# Fitting a nanobody to Chlorovirus sulfhydryl oxidase

The surface this nanobody covers on Chlorovirus sulfhydryl oxidase consists of helices and an adjoining loop, with hydrophobic side chains set among lysines and glutamates. All structures and binding effects described here are computed rather than measured.

Target sequence: MNSNKAPNFDPKIWGASMWLIFHMVALRFPVNPTISDKKRFETYYKSLPYVIPCDGCCIGFTKILEMTKFGAKDLKNRDALFSWTVKAHSLVNIKTGKEPRNEPEYWKKQYLSLANK

Starting binder sequence: EVQLVESGGGLVQPGRSLTLSCAASGSDFDEYIDGWYRQAPGKQRELVAAILFGASGTADSVKGRFTISRDNAKNSIYLQMNSLRPEDTALYYCARYDVQRLTKKYWGQGTQVTVSS

The two are predicted to dock like this:
Amino acid sequence: MNSNKAPNFDPKIWGASMWLIFHMVALRFPVNPTISDKKRFETYYKSLPYVIPCDGCCIGFTKILEMTKFGAKDLKNRDALFSWTVKAHSLVNIKTGKEPRNEPEYWKKQYLSLANK
Amino acid sequence: EVQLVESGGGLVQPGRSLTLSCAASGSDFDEYIDGWYRQAPGKQRELVAAILFGASGTADSVKGRFTISRDNAKNSIYLQMNSLRPEDTALYYCARYDVQRLTKKYWGQGTQVTVSS
């Protein structure tokens, strides 16, 4: 019997990698974005509640988007979008009883140090 | 500059409840993380609970017993401590920092909680 229900995968397997991608995607957002850039990147993050490989995590990310009022203010430039991804990550840490690590400049340096020349 | 003043500590018997308060002043941050930390003699300071945008979480050691809340109108942060145990004995600090800009936390001077027969 085939089921339309998608499998759930344990966030311990993929969560750290997924956050890494979310942060790096934000660092690829242009410093001076066009309207097209803003729409493309907005669509990426707003689609996540439909594709995260865990039903509970999808619900959780929907709440993050709502609580942070993710929108135009977060897409005005690269620093704004990157700072939003750090804020979103900190919310997940708070909800799971972990130290909130809202240190955008520190994390920006860490991720940029991984960039190819 | 942020100033934080804790109150409500004292000596209580095991199994009793206590409410800690933290009055904040001098902050003009739009978004901030508030937290309660504790430090027992000879131990490192540890996160007890944190709150951002009304989303809150507690450390595993106090889950189900402690609740953090915030009153934005009074600029006050609370920690409700129920079913207190001798191992909850510690100096309790509140902390605040700006979500967007600061990596530095502002600390109060702490209030002592002692749980003893």
């Amino acid at each position: 019997m085939n089921s339309n229900k998608a499998p759930n995968f344990d966030p311990k397997i993929w969560g750290a990698s997924m956050w890494l991608i979310f942060h790096m995607v934000a660092l690829r957002f242009p410093v001076n974005p066009t309207i097209s850039d803003k729409k493309r990147f907005e669509t990426y993050y707003k689609s996540l509640p439909y594709v995260i490989p865990c039903d509970g995590c999808c619900i959780g990310f929907t709440k993050i988007l709502e609580m942070t009022k993710f929108g135009a203010k977060d897409l005005k430039n690269r620093d704004a979008l990157f700072s939003w991804t750090v804020k979103a990550h900190s919310l997940v840490n708070i909800k799971t009883g972990k130290e909130p690590r809202n240190e955008p400049e520190y994390w920006k340096k860490q991720y940029l140090s991984l960039a190819n020349k | 500059e942020v100033q934080l003043v804790e109150s409500g500590g004292g000596l209580v018997q095991p199994g009793r409840s206590l409410t800690l308060s933290c009055a904040a002043s001098g902050s003009d941050f739009d978004e901030y993380i508030d937290g309660w930390y504790r430090q027992a003699p000879g131990k490192q300071r540890e996160l007890v609970a944190a709150i951002l945008f009304g989303a809150s979480g507690t450390a595993d050691s106090v889950k189900g017993r402690f609740t953090i809340s915030r009153d934005n109108a009074k600029n006050s942060i609370y920690l409700q401590m129920n079913s207190l145990r001798p191992e909850d004995t510690a100096l309790y600090y509140c902390a605040r920092y700006d979500v967007q800009r600061l990596t530095k936390k502002y600390w109060g001077q702490g209030t002592q909680v002692t749980v003893s027969s």

Numbering is sequential along each chain and follows no antibody scheme. Each mutant is made from the template, the best binder so far, and compared with it. Edited residues always belong to the binder.

## CDR2 and the neighbouring loops

Is predicted binding weaker or stronger with isoleucine in place of Gly57?

Result: Much weaker. This CDR2 glycine grazes target Ile94 and Gly97, and the mutant cannot be placed reliably on the target. A branched side chain may lack room here, or the backbone may need glycine's flexibility.

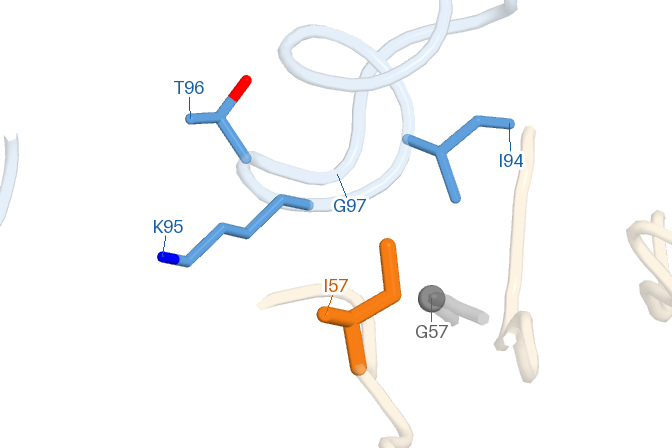
Isoleucine (orange) in place of Gly57 (gray), with target Ile94, Lys95, Thr96 and Gly97 in blue. Dashes in these pictures mark polar contacts in a single prediction; the text follows the consensus of the predictions, so the two can differ.

Should phenylalanine in place of Ile33, with tyrosine in place of Ala50, be avoided?

Result: Yes, predicted binding drops sharply. Both original residues rest against target Ile94, and Ile33 also meets target Pro100. No dependable complex emerges with the two rings, which suggests crowding, though their separate effects are unknown.

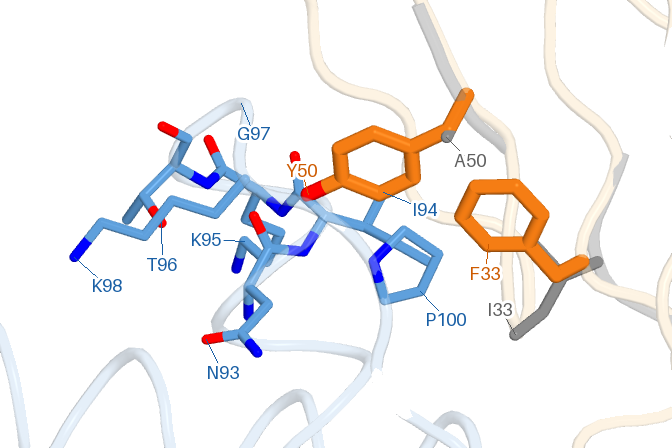
Phenylalanine in place of Ile33 and tyrosine in place of Ala50, overlaid on the template's pose near target Ile94 and Pro100.

What's the verdict on asparagine in place of Asp98?

Result: Unfavourable, with weaker predicted binding. Neither side chain at this CDR3 position keeps in touch with the target, so the contacts do not explain the loss.

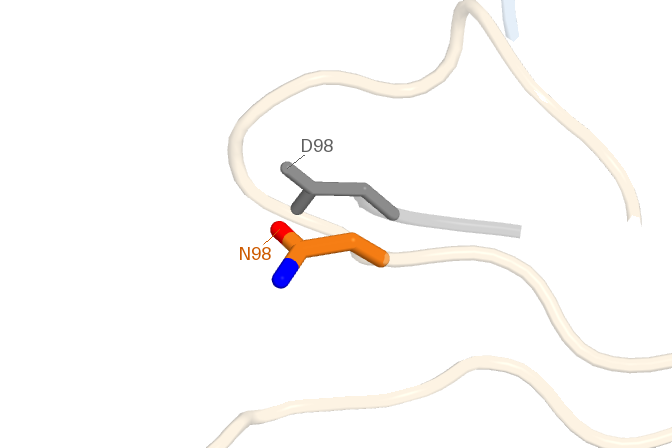
Asparagine in place of Asp98, with no target residue near enough to show.

Is modelled binding preserved, improved or reduced with serine in place of Ala50 and aspartate in place of Ser56?

Result: Greatly reduced. Ala50 sits against target Ile94, while Ser56 skims target Ile94 and Lys95. The mutant's placement is uncertain. Added polarity beside a hydrophobic side chain may be costly, but either edit could be responsible.

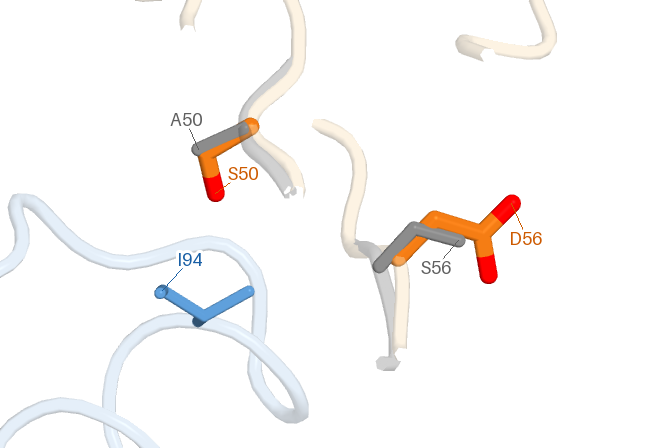
Serine in place of Ala50 and aspartate in place of Ser56, overlaid on the template's pose beside target Ile94.

What is the expected affinity change for lysine in place of Leu52 and aspartate in place of Phe53?

Result: A large decrease. Leu52 covers target Leu91 and Ile94, and Phe53 lies against target Thr68, Lys87 and Leu91. The mutant has no convincing bound arrangement, plausibly because burying two charges on this largely hydrophobic patch strips them of water.

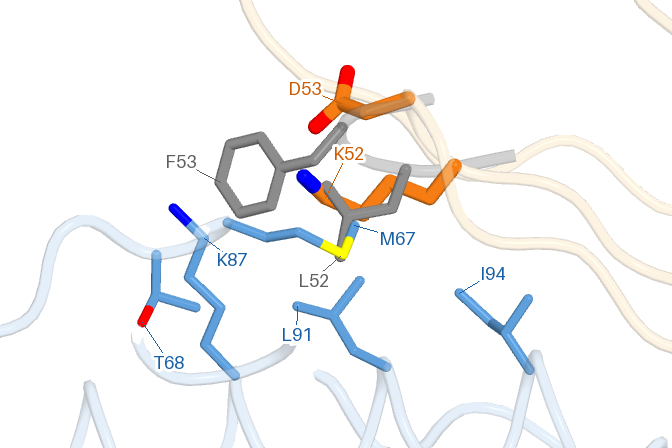
Lysine in place of Leu52 and aspartate in place of Phe53, with target Thr68, Lys87, Leu91 and Ile94.

Is the binder predicted to be weaker or stronger with leucine in place of Ala50?

Result: Far weaker. Alanine's methyl group fits against target Ile94, whereas leucine yields no reliable complex. Since leucine is also hydrophobic, size is the likely problem.

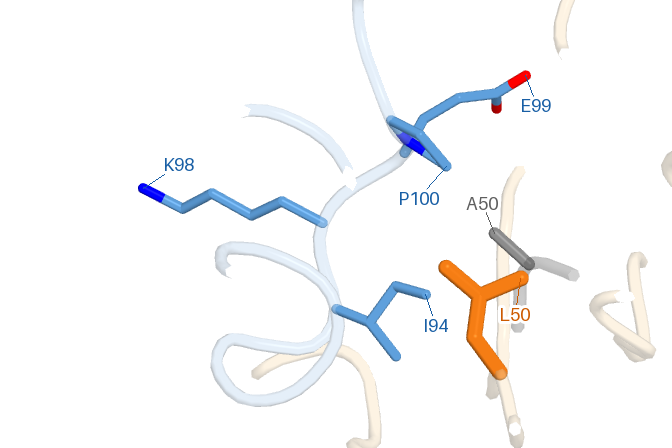
Leucine in place of Ala50, with target Ile94, Lys98, Glu99 and Pro100.

## Along the target's helices

Should alanine in place of Phe53, with arginine in place of Gln100, be avoided?

Result: Yes, computed binding falls steeply. Alanine gives up the ring's contacts with target Thr68, Lys87 and Leu91 and only brushes target Met67. Binder position 100, in CDR3, makes marginal contact before and after. Lost packing seems the likelier cause, although neither edit is tested alone.

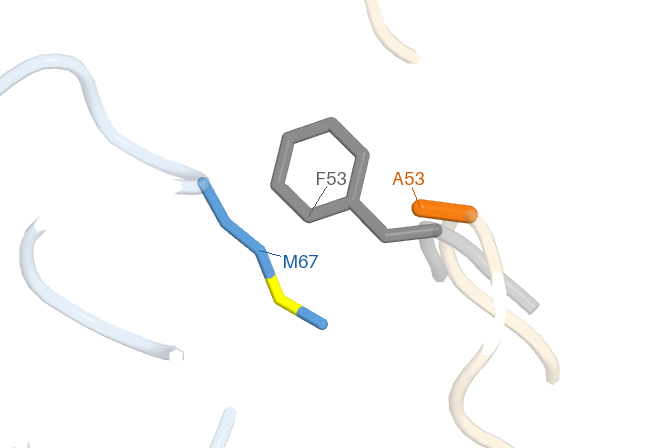
Alanine in place of Phe53 near target Met67, with the template overlaid on the mutant's pose.

What's the verdict on valine in place of Ile51?

Result: Neutral, with predicted binding about the same. Either residue only grazes target Ile94, so shortening the side chain probably costs little. Binder Tyr97 and Lys105 gain contacts with target Glu103 and Asn102 respectively, but the template keeps Ile51.

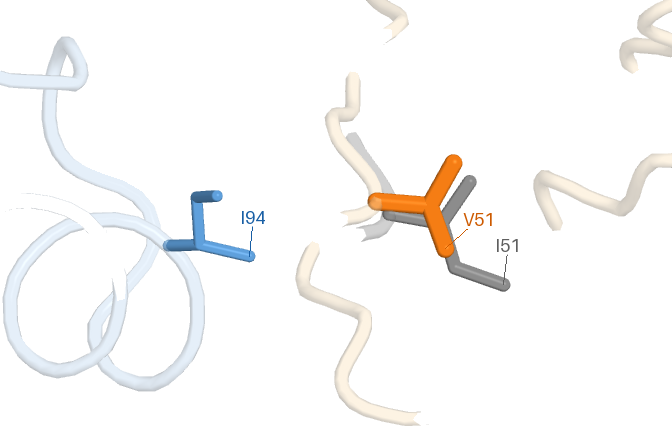
Valine in place of Ile51, beside target Ile94.

Is predicted binding preserved, improved or reduced with phenylalanine in place of Ala50?

Result: Severely reduced. Alanine's fit against target Ile94 gives way to an uncertain placement of the whole binder. As with leucine, the space appears too tight for a large side chain.

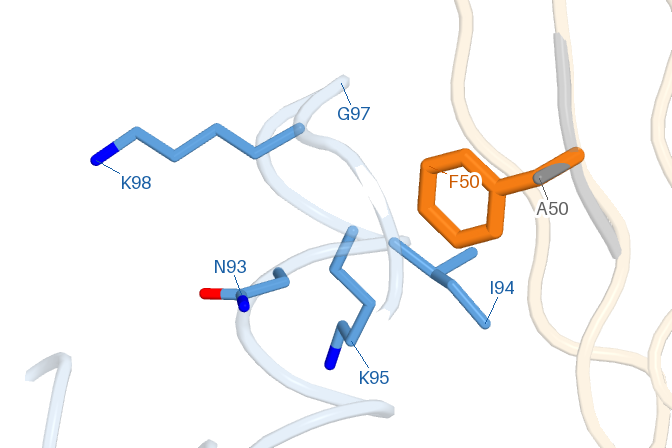
Phenylalanine in place of Ala50, overlaid on the template's pose near target Asn93, Ile94 and Lys98.

What is the expected affinity change for leucine in place of both Ala55 and Ser56?

Result: A decrease. Binder position 55 trades target Met67 for Leu91 while keeping target Lys95, and position 56 stays peripheral. Binder Phe53 also loses target Thr68, so the added bulk may shift CDR2.

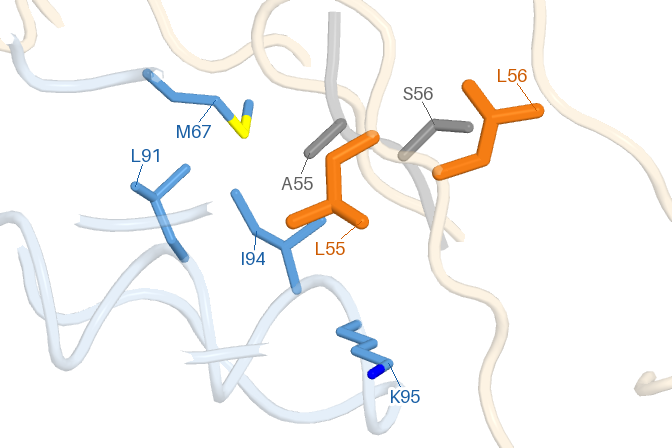
Leucine in place of both Ala55 and Ser56, with target Met67, Leu91, Ile94 and Lys95.

Is modelled binding weaker or stronger with leucine in place of Phe53 and serine in place of Thr58?

Result: Stronger, and both edits enter the template. Leu53 retains target Thr68, Lys87 and Leu91 and adds Met67, while Ser58 skims target Gly97 as threonine does. Binder Lys105 also gains target Asn102. Leucine may fit this patch better than a flat ring, but the gain belongs to the pair.

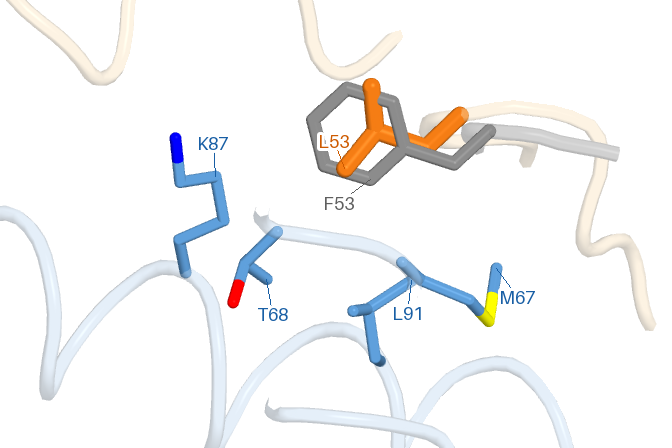
Leucine in place of Phe53, with target Met67, Thr68, Lys87 and Leu91.

## Around target Lys87

Should threonine in place of Val99 be avoided?

Result: Not necessarily; it is predicted to be neutral. This CDR3 valine rests on target Val86 and Lys87. Threonine, similar in shape but polar, only brushes that lysine, and binder Lys105 loses target Asn102. The reduced contact does not explain the unchanged outcome. The template keeps valine.

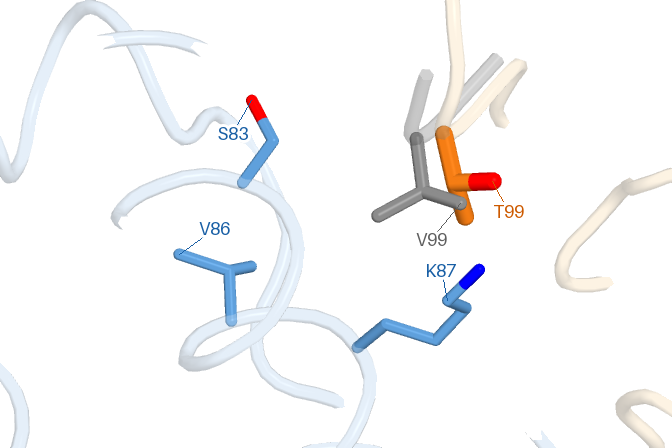
Threonine in place of Val99, with target Ser83, Val86 and Lys87.

What's the verdict on asparagine in place of Glu31?

Result: Favourable. Predicted binding improves, and Asn31 joins the template. A salt bridge from CDR1 to target Lys87 becomes a hydrogen bond. A neutral amide may partner the lysine at a lower cost in shed water than a carboxylate does.

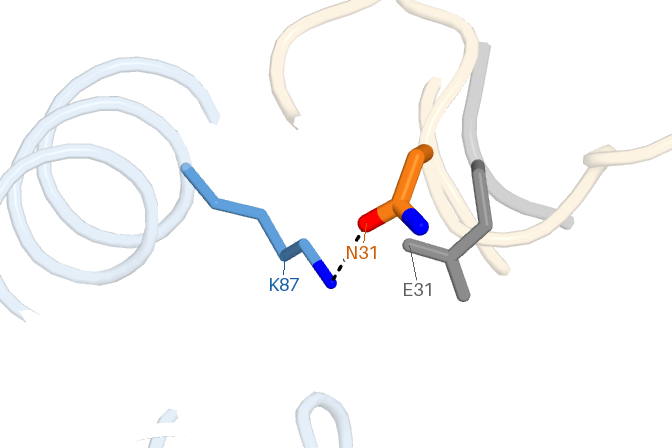
Asparagine in place of Glu31, beside target Lys87.

## The CDR3 and CDR2 sides of the interface

Is computed binding preserved, improved or reduced with arginine in place of Tyr97 and lysine in place of Leu102?

Result: Reduced. Arg97 exchanges tyrosine's contact with target Pro104 for a salt bridge to target Glu103. Lys102 keeps target Pro104 and reaches Glu105, but leaves target Phe82 and Ser83. Binder Leu47 and Ala50 also lose target Pro100. The lost packing may outweigh the new charge pair.

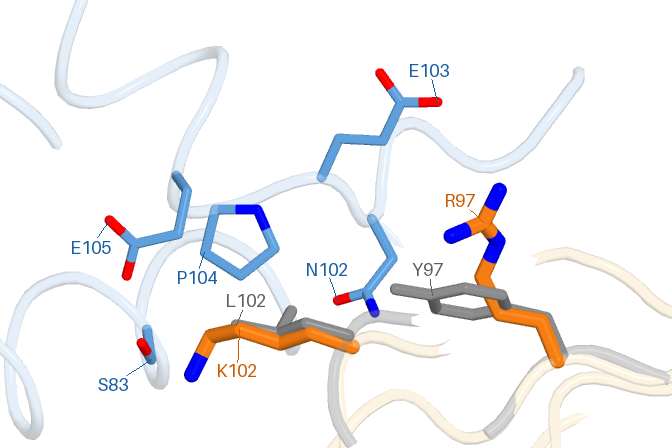
Arginine in place of Tyr97 and lysine in place of Leu102 near target Ser83, Glu103 and Pro104, with the template overlaid on the mutant's pose.

What is the expected affinity change for phenylalanine in place of Leu52 and glycine in place of Leu102?

Result: A decrease. Phe52 keeps target Lys87 and Leu91 and adds Ile94, but glycine forfeits leucine's hold on target Phe82, Ser83 and Pro104. Binder Asn31 loses its hydrogen bond, while binder Tyr97 gains one to the target backbone. Removing the CDR3 leucine is a plausible cause, though the ring may contribute.

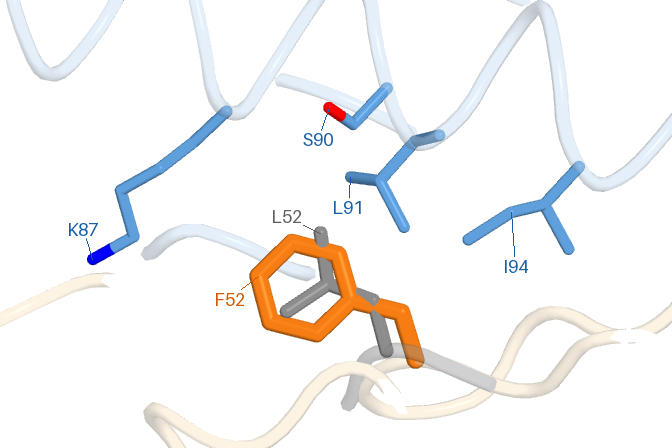
Phenylalanine in place of Leu52, with target Lys87, Ser90, Leu91 and Ile94.

Is predicted binding weaker or stronger with valine in place of Ala55 and serine in place of Tyr97?

Result: Stronger, and both edits are carried forward. Where alanine meets only target Lys95, valine also reaches Met67 and Leu91, although binder Leu53 loses that methionine. Ser97 replaces packing against target Pro104 with a hydrogen bond to the backbone of target Asn102. Binder Ile33, Tyr37 and Lys105 also engage that asparagine, suggesting that serine lets the target loop settle closer. Either edit, or both, may supply the gain.

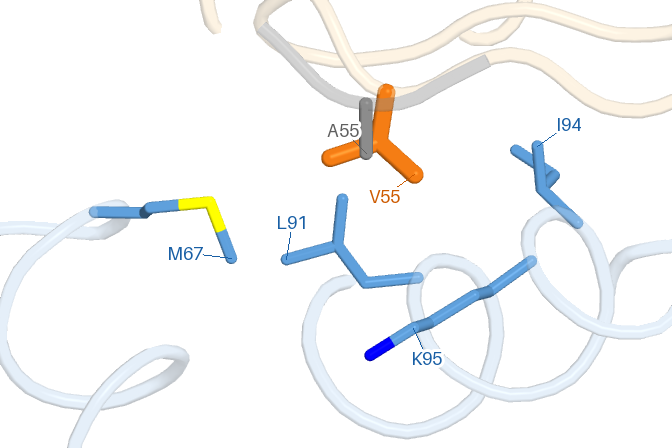
Valine in place of Ala55, with target Met67, Leu91, Ile94 and Lys95.

Should glycine in place of both Leu102 and Thr103 be avoided?

Result: Yes, modelled binding drops. In this template Leu102 lies against target Asp79, Phe82 and Ser83, while Thr103 is peripheral. The glycines only skim the area around target Pro104, and binder Val99 loses its backbone hydrogen bond to target Ser83 and its contact with target Val86. CDR3 probably loses an anchor and may become too flexible.

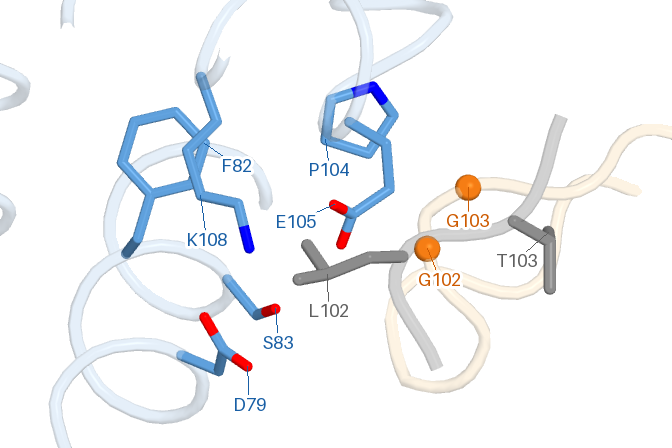
Glycine in place of both Leu102 and Thr103, with target Asp79, Phe82, Ser83, Pro104 and Glu105.

## The whole interface

The best design carries asparagine in place of Glu31, leucine in place of Phe53, valine in place of Ala55, serine in place of Thr58 and serine in place of Tyr97. It is predicted to bind far better than the starting binder, with a confidently modelled interface.

Final binder sequence: EVQLVESGGGLVQPGRSLTLSCAASGSDFDNYIDGWYRQAPGKQRELVAAILLGVSGSADSVKGRFTISRDNAKNSIYLQMNSLRPEDTALYYCARSDVQRLTKKYWGQGTQVTVSS

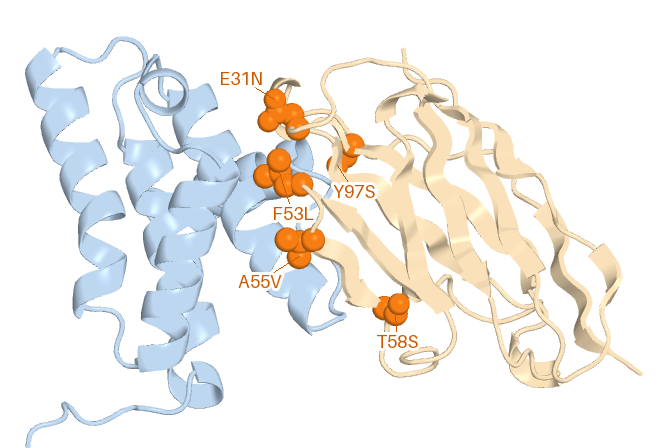
The final complex, with the target pale blue, the binder pale orange and side chains that differ from the start as orange spheres.

The predictions favour medium-sized hydrophobic side chains in CDR2, with binder Leu52, Leu53 and Val55 gathered around target Leu91. Near target Ile94 they favour keeping binder Ala50 and Gly57 small. In CDR3 they favour a leucine at position 102 against target Phe82 and Ser83.

The favoured polar contacts include a neutral amide at binder position 31 for target Lys87 and, alongside Val55, a small hydrogen-bonding residue at binder position 97 for target Asn102. Binder Tyr37 and Lys105, never edited, also hold the target loop.

The predictions disfavour bulk at binder positions 50 and 57, asparagine at 98, and combinations that put charges at 52 and 53, cut 53 back to alanine or remove Leu102.